The starting design is a nanobody (VHH) directed at a DUF3489 domain-containing protein from an unclassified Methylobacterium.

Target sequence: MTKQARLLALLQRPEGATLAQLMTSTGWLAHSTRAALTRLRQAGHLITRSTSQHGEGTYHIAAEAPCSTPANR

Starting nanobody: QVQLQESGGGLVQAGGSLRLSCAASGRTDSIFNMGWFRQAPGKEREFVATINLVIDYTYYTDSVKGRFTISRDNAKNTVYLQMNSLKPDDTAVYYCAAKVDVRGGYYREGNYDYWGQGTQVTVSS

Here is the predicted structure of the unmutated complex.
Amino acid sequence: MTKQARLLALLQRPEGATLAQLMTSTGWLAHSTRAALTRLRQAGHLITRSTSQHGEGTYHIAAEAPCSTPANR
Amino acid sequence: QVQLQESGGGLVQAGGSLRLSCAASGRTDSIFNMGWFRQAPGKEREFVATINLVIDYTYYTDSVKGRFTISRDNAKNTVYLQMNSLKPDDTAVYYCAAKVDVRGGYYREGNYDYWGQGTQVTVSS
């Protein structure tokens, strides 16, 4: 298992992941974690950030719609 | 490269429980996610539950939350679906699926690369 695979697994959750969650899963400091997010974006992953109710950013890979809702096409 | 074999299906009365098993063999170290889908007669196959094998994240479709639990055996490449409080609407063929590609989402059947042959679950009233 690679640390990149851990990041991708967290980012693909419907709720995404905060920077702190990404750091805890990889054991990286914030700088290294942000650099990894940049490398994933450069590799073509559509990583977006939204702000939670507590002001903390949540990162996620662009949403995959659940199966079979025509209005979501 | 990956083979999946489901077991544990059967006939059960409403309110009852069943535990499905899915044993993976072959190149199992490549599996990123394992999940369960189901298909009722005359309906499309639908997502039920998934577990990510890297971070142990679990996710469920809304109709089974609180009743079904997906888990895995750390010593073997086996995933389980514990189904409690079964309803007649849960009647379906249940399919195990494995996703090896780390890209894409968890919920669409098109994102899963390997499939079992299915096991029938029948819930009588």

Residues are numbered sequentially along each chain, not by an antibody scheme. Every statement about binding here comes from a prediction of the interface, and the structures too are computed rather than measured.

All three CDR loops gather around a helical stretch of the target. In CDR1, F32 rests on target A5 and A9. In CDR2, V54 meets target M1 and R6, and I55 lies against target R6, A9 and L10. Binder Y57 covers the target loop from R13 to E15, hydrogen bonding to E15, while binder Y59 leans on target P14. In CDR3, V102, G104 and Y106 surround target Q12, R103 reaches target H45, and R108 forms a salt bridge with target E64.

Each variant carries one or more substitutions in the binder and is compared with the parent sequence, the best design up to that point.

## Variant 1: R103K

R103 in CDR3 lies against target H45. With lysine in its place, predicted binding is essentially unchanged, and the parent stays. K103 keeps the H45 contact, although binder I55 loses touch with target R6. One long, positive side chain apparently serves about as well as the other.

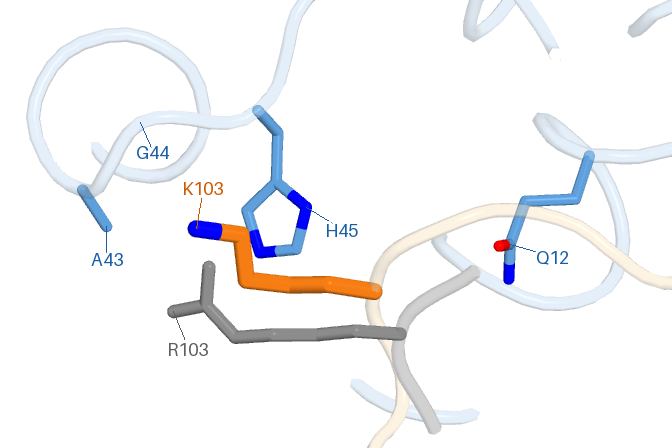
R103K is shown with the old side chain in gray, the new one in orange, and target Q12, A43, G44 and H45 in blue. The close-ups each come from a single predicted structure, whose polar contacts are dashed; the text follows the consensus of the predictions, so the two can differ.

## Variant 2: I55F and Y107T

I55 in CDR2 sits against target R6, A9 and L10, while Y107 in CDR3 only grazes target Q12, P14, E64 and P66. The pair scores far below the parent. No reliable pose emerges. A phenyl ring may be too bulky against the helix, but either substitution could be responsible.

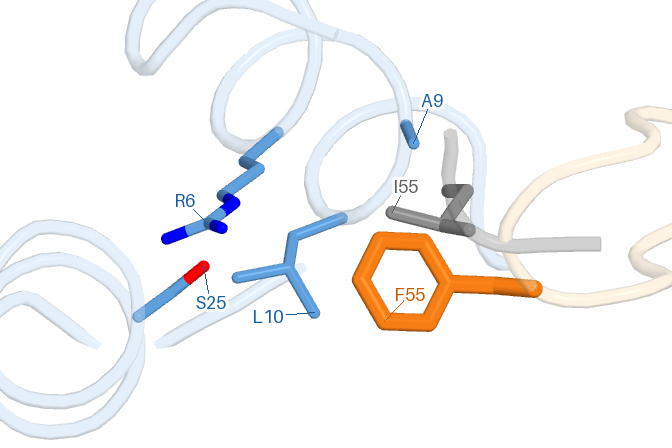
I55F is shown with target R6, A9, L10 and S25.

## Variant 3: G104S

The backbone of G104 in CDR3 hydrogen bonds to target Q12. Serine comes out about level in the prediction and is not kept. S104 only brushes Q12, while binder Y106 moves its hydrogen bond from the backbone of target A9 to that of Q12. The loop seems able to absorb this small rearrangement.

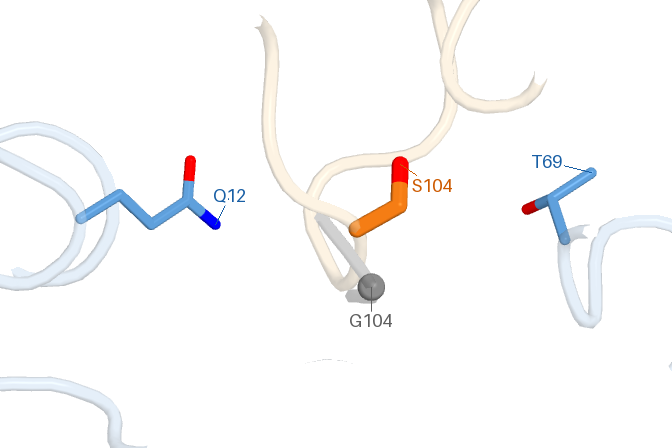
G104S appears with target Q12 and T69.

## Variant 4: V54R and Y107E

Charged residues replace V54, which touches target M1 and R6, and Y107, at the fringe of the interface. Predicted binding is greatly reduced, and the nanobody cannot be placed with confidence. An arginine beside target R6 could cause repulsion or crowding, though its effect cannot be separated from the glutamate's.

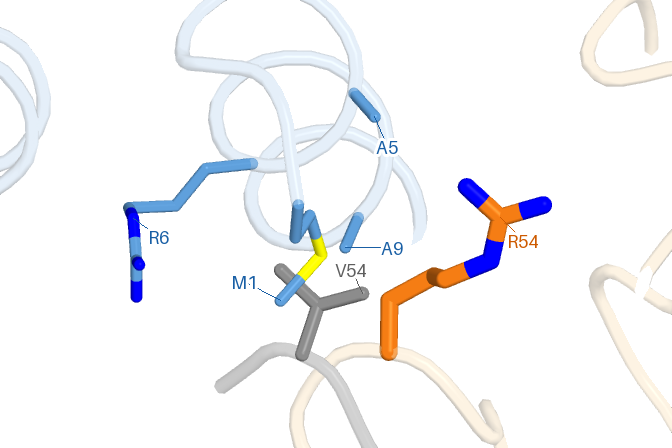
V54R is drawn with target M1, A5, R6 and A9.

## Variant 5: V54A

This substitution trims the CDR2 valine that meets target M1 and R6. The variant comes out far ahead in the prediction and becomes the parent sequence.

A54 keeps both contacts and adds a hydrogen bond from its backbone to target R6. Binder F32 now reaches target L8, binder Y107 reaches target A65, and binder Y106 bonds to the backbone of target Q12 instead of A9. The smaller side chain probably lets CDR2 settle closer to the helix, with the other loops adjusting around it.

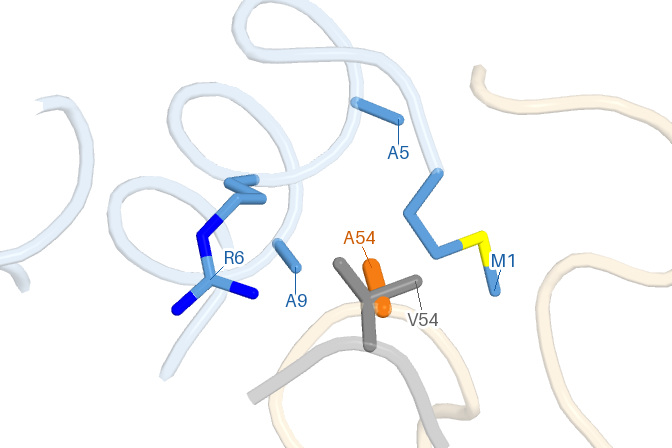
V54A is drawn with target M1, A5, R6 and A9.

## Variant 6: Y57A and Y107I

In the new parent, Y57 covers target R13 and P14, and Y107 rests on target A65 and P66. Replacing both puts the variant far behind in the prediction. Its placement on the target is uncertain. The loss of aromatic surface is a plausible cause, but the share of each ring is unknown.

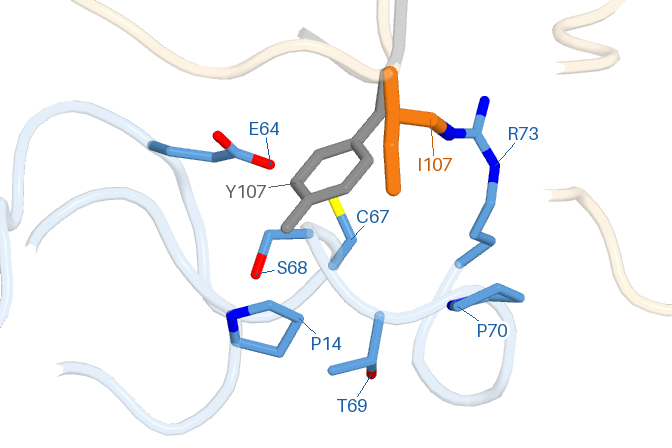
Y107I is shown with target residues including P14, E64, C67 and S68.

## Variant 7: Y107H

Here only Y107, the CDR3 residue against target A65 and P66, is changed. Histidine scores below the parent. It no longer rests on those residues and merely skims target A63, and binder Y106 loses its hydrogen bond to the target Q12 backbone. The smaller, more polar ring may support this part of CDR3 less well.

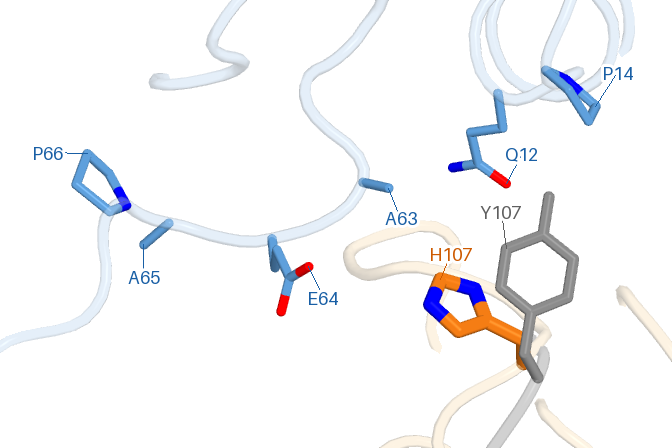
Y107H appears with target Q12, P14 and A63 through P66.

## Variant 8: V102G

V102 in CDR3 touches target L8 and bonds through its backbone to target Q12. Predicted binding is reduced with glycine. The hydrogen bond survives but the L8 contact disappears, which suggests that the hydrophobic side chain contributes in its own right. Glycine may also loosen the loop.

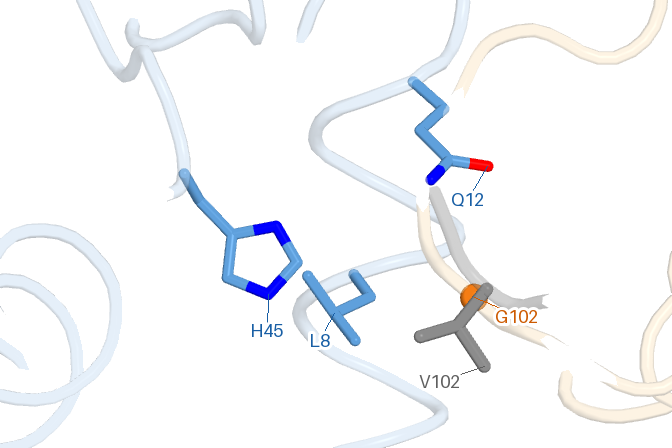
V102G is shown with target L8, Q12 and H45.

## Variant 9: F32K

The ring of F32 in CDR1 lies across target A5, L8 and A9. The lysine variant falls far behind in the prediction, with no dependable binding geometry. These helix residues form a nonpolar patch, which likely suits a broad ring and offers nothing to offset the burial of a charge.

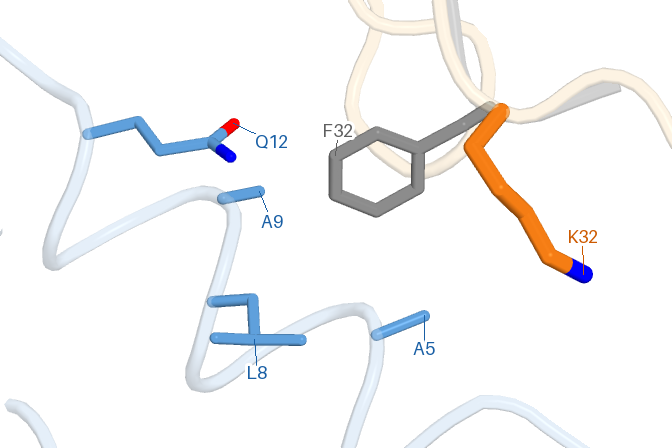
F32K is drawn with target A5, L8, A9 and Q12.

## Variant 10: I55M

Methionine replaces the isoleucine lodged against target R6, A9 and L10. This variant scores far below the parent, and the prediction settles on no clear pose. Both residues are hydrophobic, so shape probably matters: branched isoleucine may fill the site in a way that a longer, more flexible chain cannot.

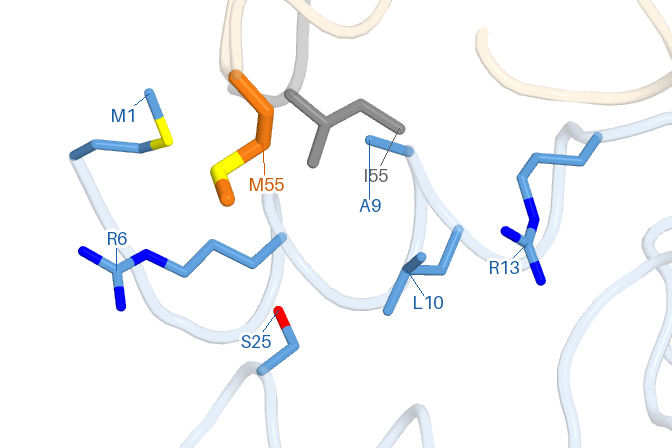
I55M appears with target residues including R6, A9, L10 and R13.

## Variant 11: K99R

K99 in CDR3 has no consistent contact with the target. Arginine here reduces predicted binding. R99 just reaches target Q12, while binder Y106 loses both its packing and its hydrogen bond there. Binder F32, I55 and Y57 gain contacts with target Q12, R13 and E15, respectively, but these apparently do not make up for the disturbance in CDR3.

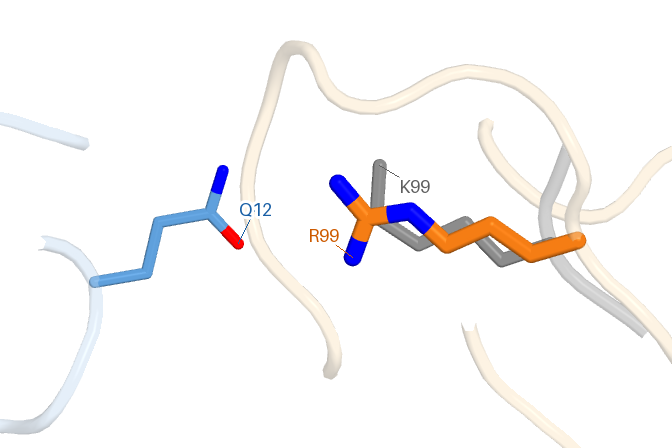
K99R is shown with target Q12.

## Variant 12: I31R and L53N

I31 in CDR1 and L53 in CDR2 each make only glancing contact with target M1. Together the substitutions come out far behind in the prediction and leave no trustworthy pose. Such faint contacts do not explain the result; one or both residues may help to shape the loops.

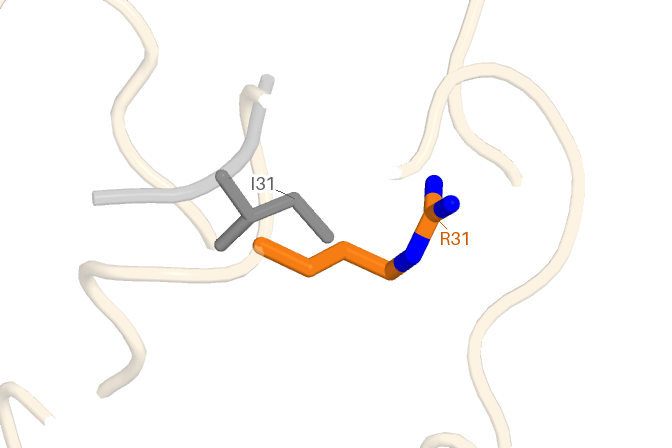
I31R is shown with the variant laid onto the parent's pose, with no target residue near enough to draw.

## Variant 13: R103Y

In the current parent, R103 lies against target H45 and hydrogen bonds to the backbone of target A43. Predicted binding is improved with tyrosine, and this variant becomes the parent sequence.

Y103 touches both L8 and H45 of the target. Meanwhile, binder F32 gives up target L8, and binder Y107 leaves target A65 and P66. A ring spanning the helix leucine and the loop histidine seems to be worth more than the contacts lost, and offers a broad face that lysine lacks.

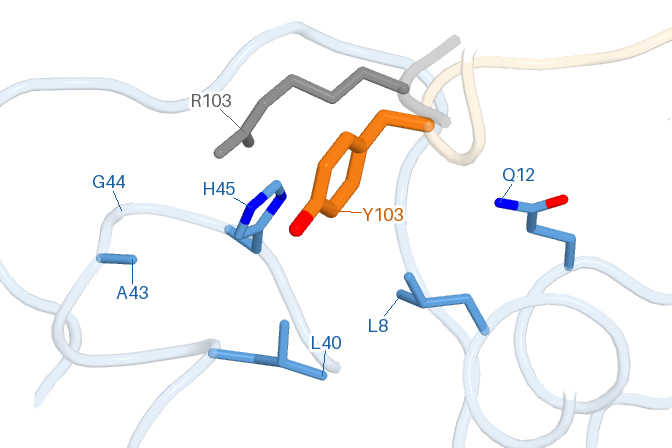
R103Y is drawn with target residues including L8, L40, A43 and H45.

## Variant 14: Y59W and Y106N

Y59 in CDR2 leans on target P14, and Y106 in CDR3 rests on target Q12 and bonds to its backbone. The variant scores about level with the parent, so neither substitution is carried forward from it. W59 still meets target P14, N106 hydrogen bonds to target Q12, and binder F32 gains a contact with Q12. Each new residue appears to do roughly the old one's job, although opposing effects could also cancel.

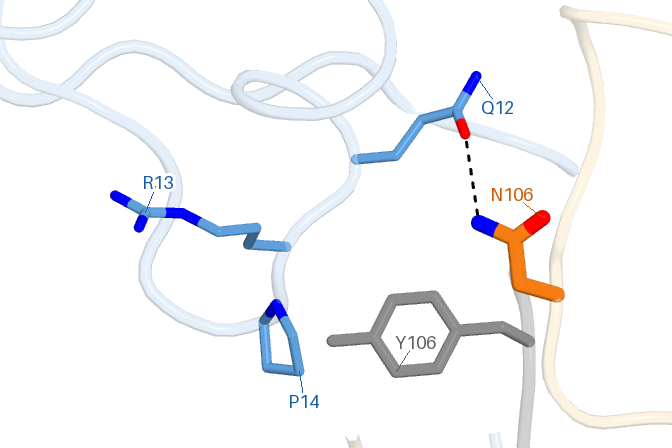
Y106N appears with target Q12, R13 and P14.

## Variant 15: I55V and G105L

I55 sits on target R6, A9 and L10, while G105 in CDR3 lightly touches target A63. Predicted binding drops sharply, and no convincing complex forms in the model. Valine may leave a gap against the helix, or leucine may strain a turn that needs glycine; this variant cannot distinguish the two.

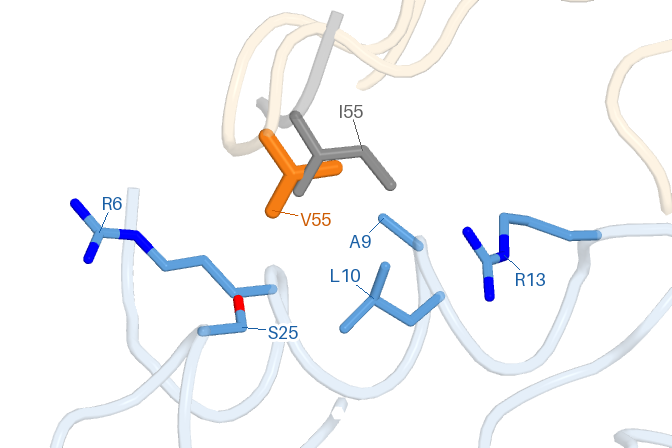
I55V is shown with target R6, A9, L10, R13 and S25.

## Variant 16: Y57F and Y106N

Y57, over target R13 and P14, loses its hydroxyl, and Y106, at target Q12, again becomes asparagine. The pair comes out ahead in the prediction, and both substitutions enter the parent sequence.

F57 keeps the contacts with target R13 and P14, so the ring seems sufficient there. As in variant 14, N106 hydrogen bonds to target Q12 and binder F32 extends to the same residue. The level result of that variant hints that Y57F helps, but neither substitution is tested alone, so the gain belongs to the pair.

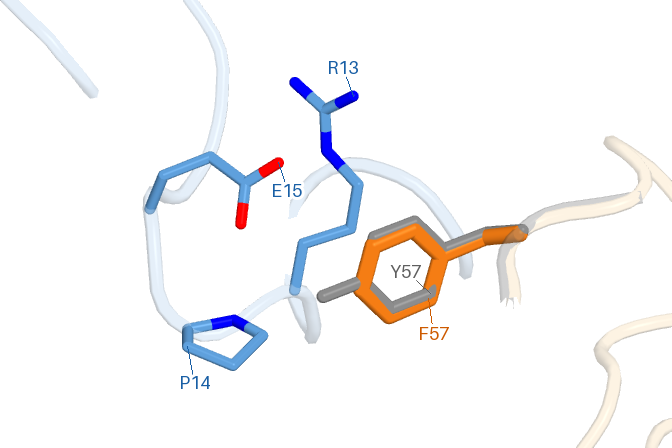
Y57F is drawn with target R13, P14 and E15.

## Variant 17: F32D

F32 now touches target M1, A5, L8, A9 and Q12. Aspartate scores far below the parent and leaves the pose unresolved. Both a positive and a negative residue fare badly here, which supports the view that this largely nonpolar surface needs a hydrophobic partner.

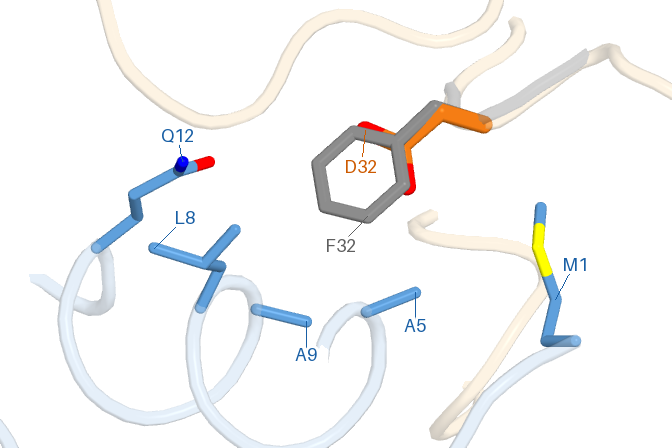
F32D is shown with target M1, A5, L8, A9 and Q12, with the variant laid onto the parent's pose.

## Variant 18: N52G

N52 in CDR2 only brushes target A9. With glycine, predicted binding is greatly reduced, and the nanobody has no well-defined position. Direct contacts do not account for this. The asparagine may brace the loop that presents A54, I55 and F57, a role that flexible glycine would fill poorly.

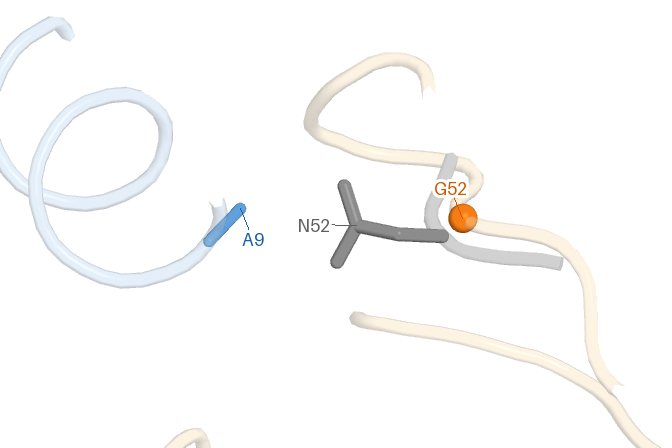
N52G is shown with target A9, with the variant laid onto the parent's pose.

## The resulting design

The best design is variant 16, which carries V54A, Y57F, R103Y and Y106N. It comes out far ahead of the starting design in the prediction, and its interface is modelled with confidence.

Final sequence: QVQLQESGGGLVQAGGSLRLSCAASGRTDSIFNMGWFRQAPGKEREFVATINLAIDFTYYTDSVKGRFTISRDNAKNTVYLQMNSLKPDDTAVYYCAAKVDVYGGNYREGNYDYWGQGTQVTVSS

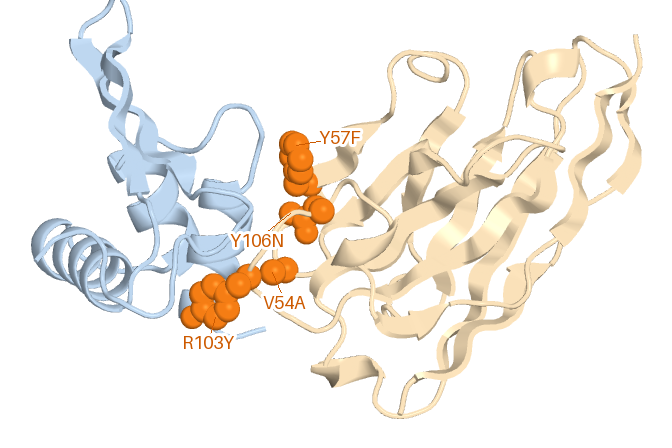
The whole final complex is shown with the target in pale blue, the binder in pale orange, and the side chains that differ from the start as orange spheres.

## What the target wants from a binder

The predictions favor closely fitted hydrophobic side chains along the target helix from A5 to Q12. On the binder, that means phenylalanine at 32, a small alanine at 54, isoleucine at 55 and valine at 102. They also favor tyrosine at 103, spanning target L8 and H45. Aromatic rings at binder 57 and 59 cover the target loop around P14, and the ring at 57 needs no hydroxyl when paired with N106. Target Q12 is the main polar anchor, taking hydrogen bonds from binder N106 and the backbone of binder V102.

The predictions disfavor a charge at binder position 32, methionine at 55, glycine at 102 and histidine at 107. They also argue for keeping binder N52 and K99: a residue that hardly meets the target is not necessarily free to change.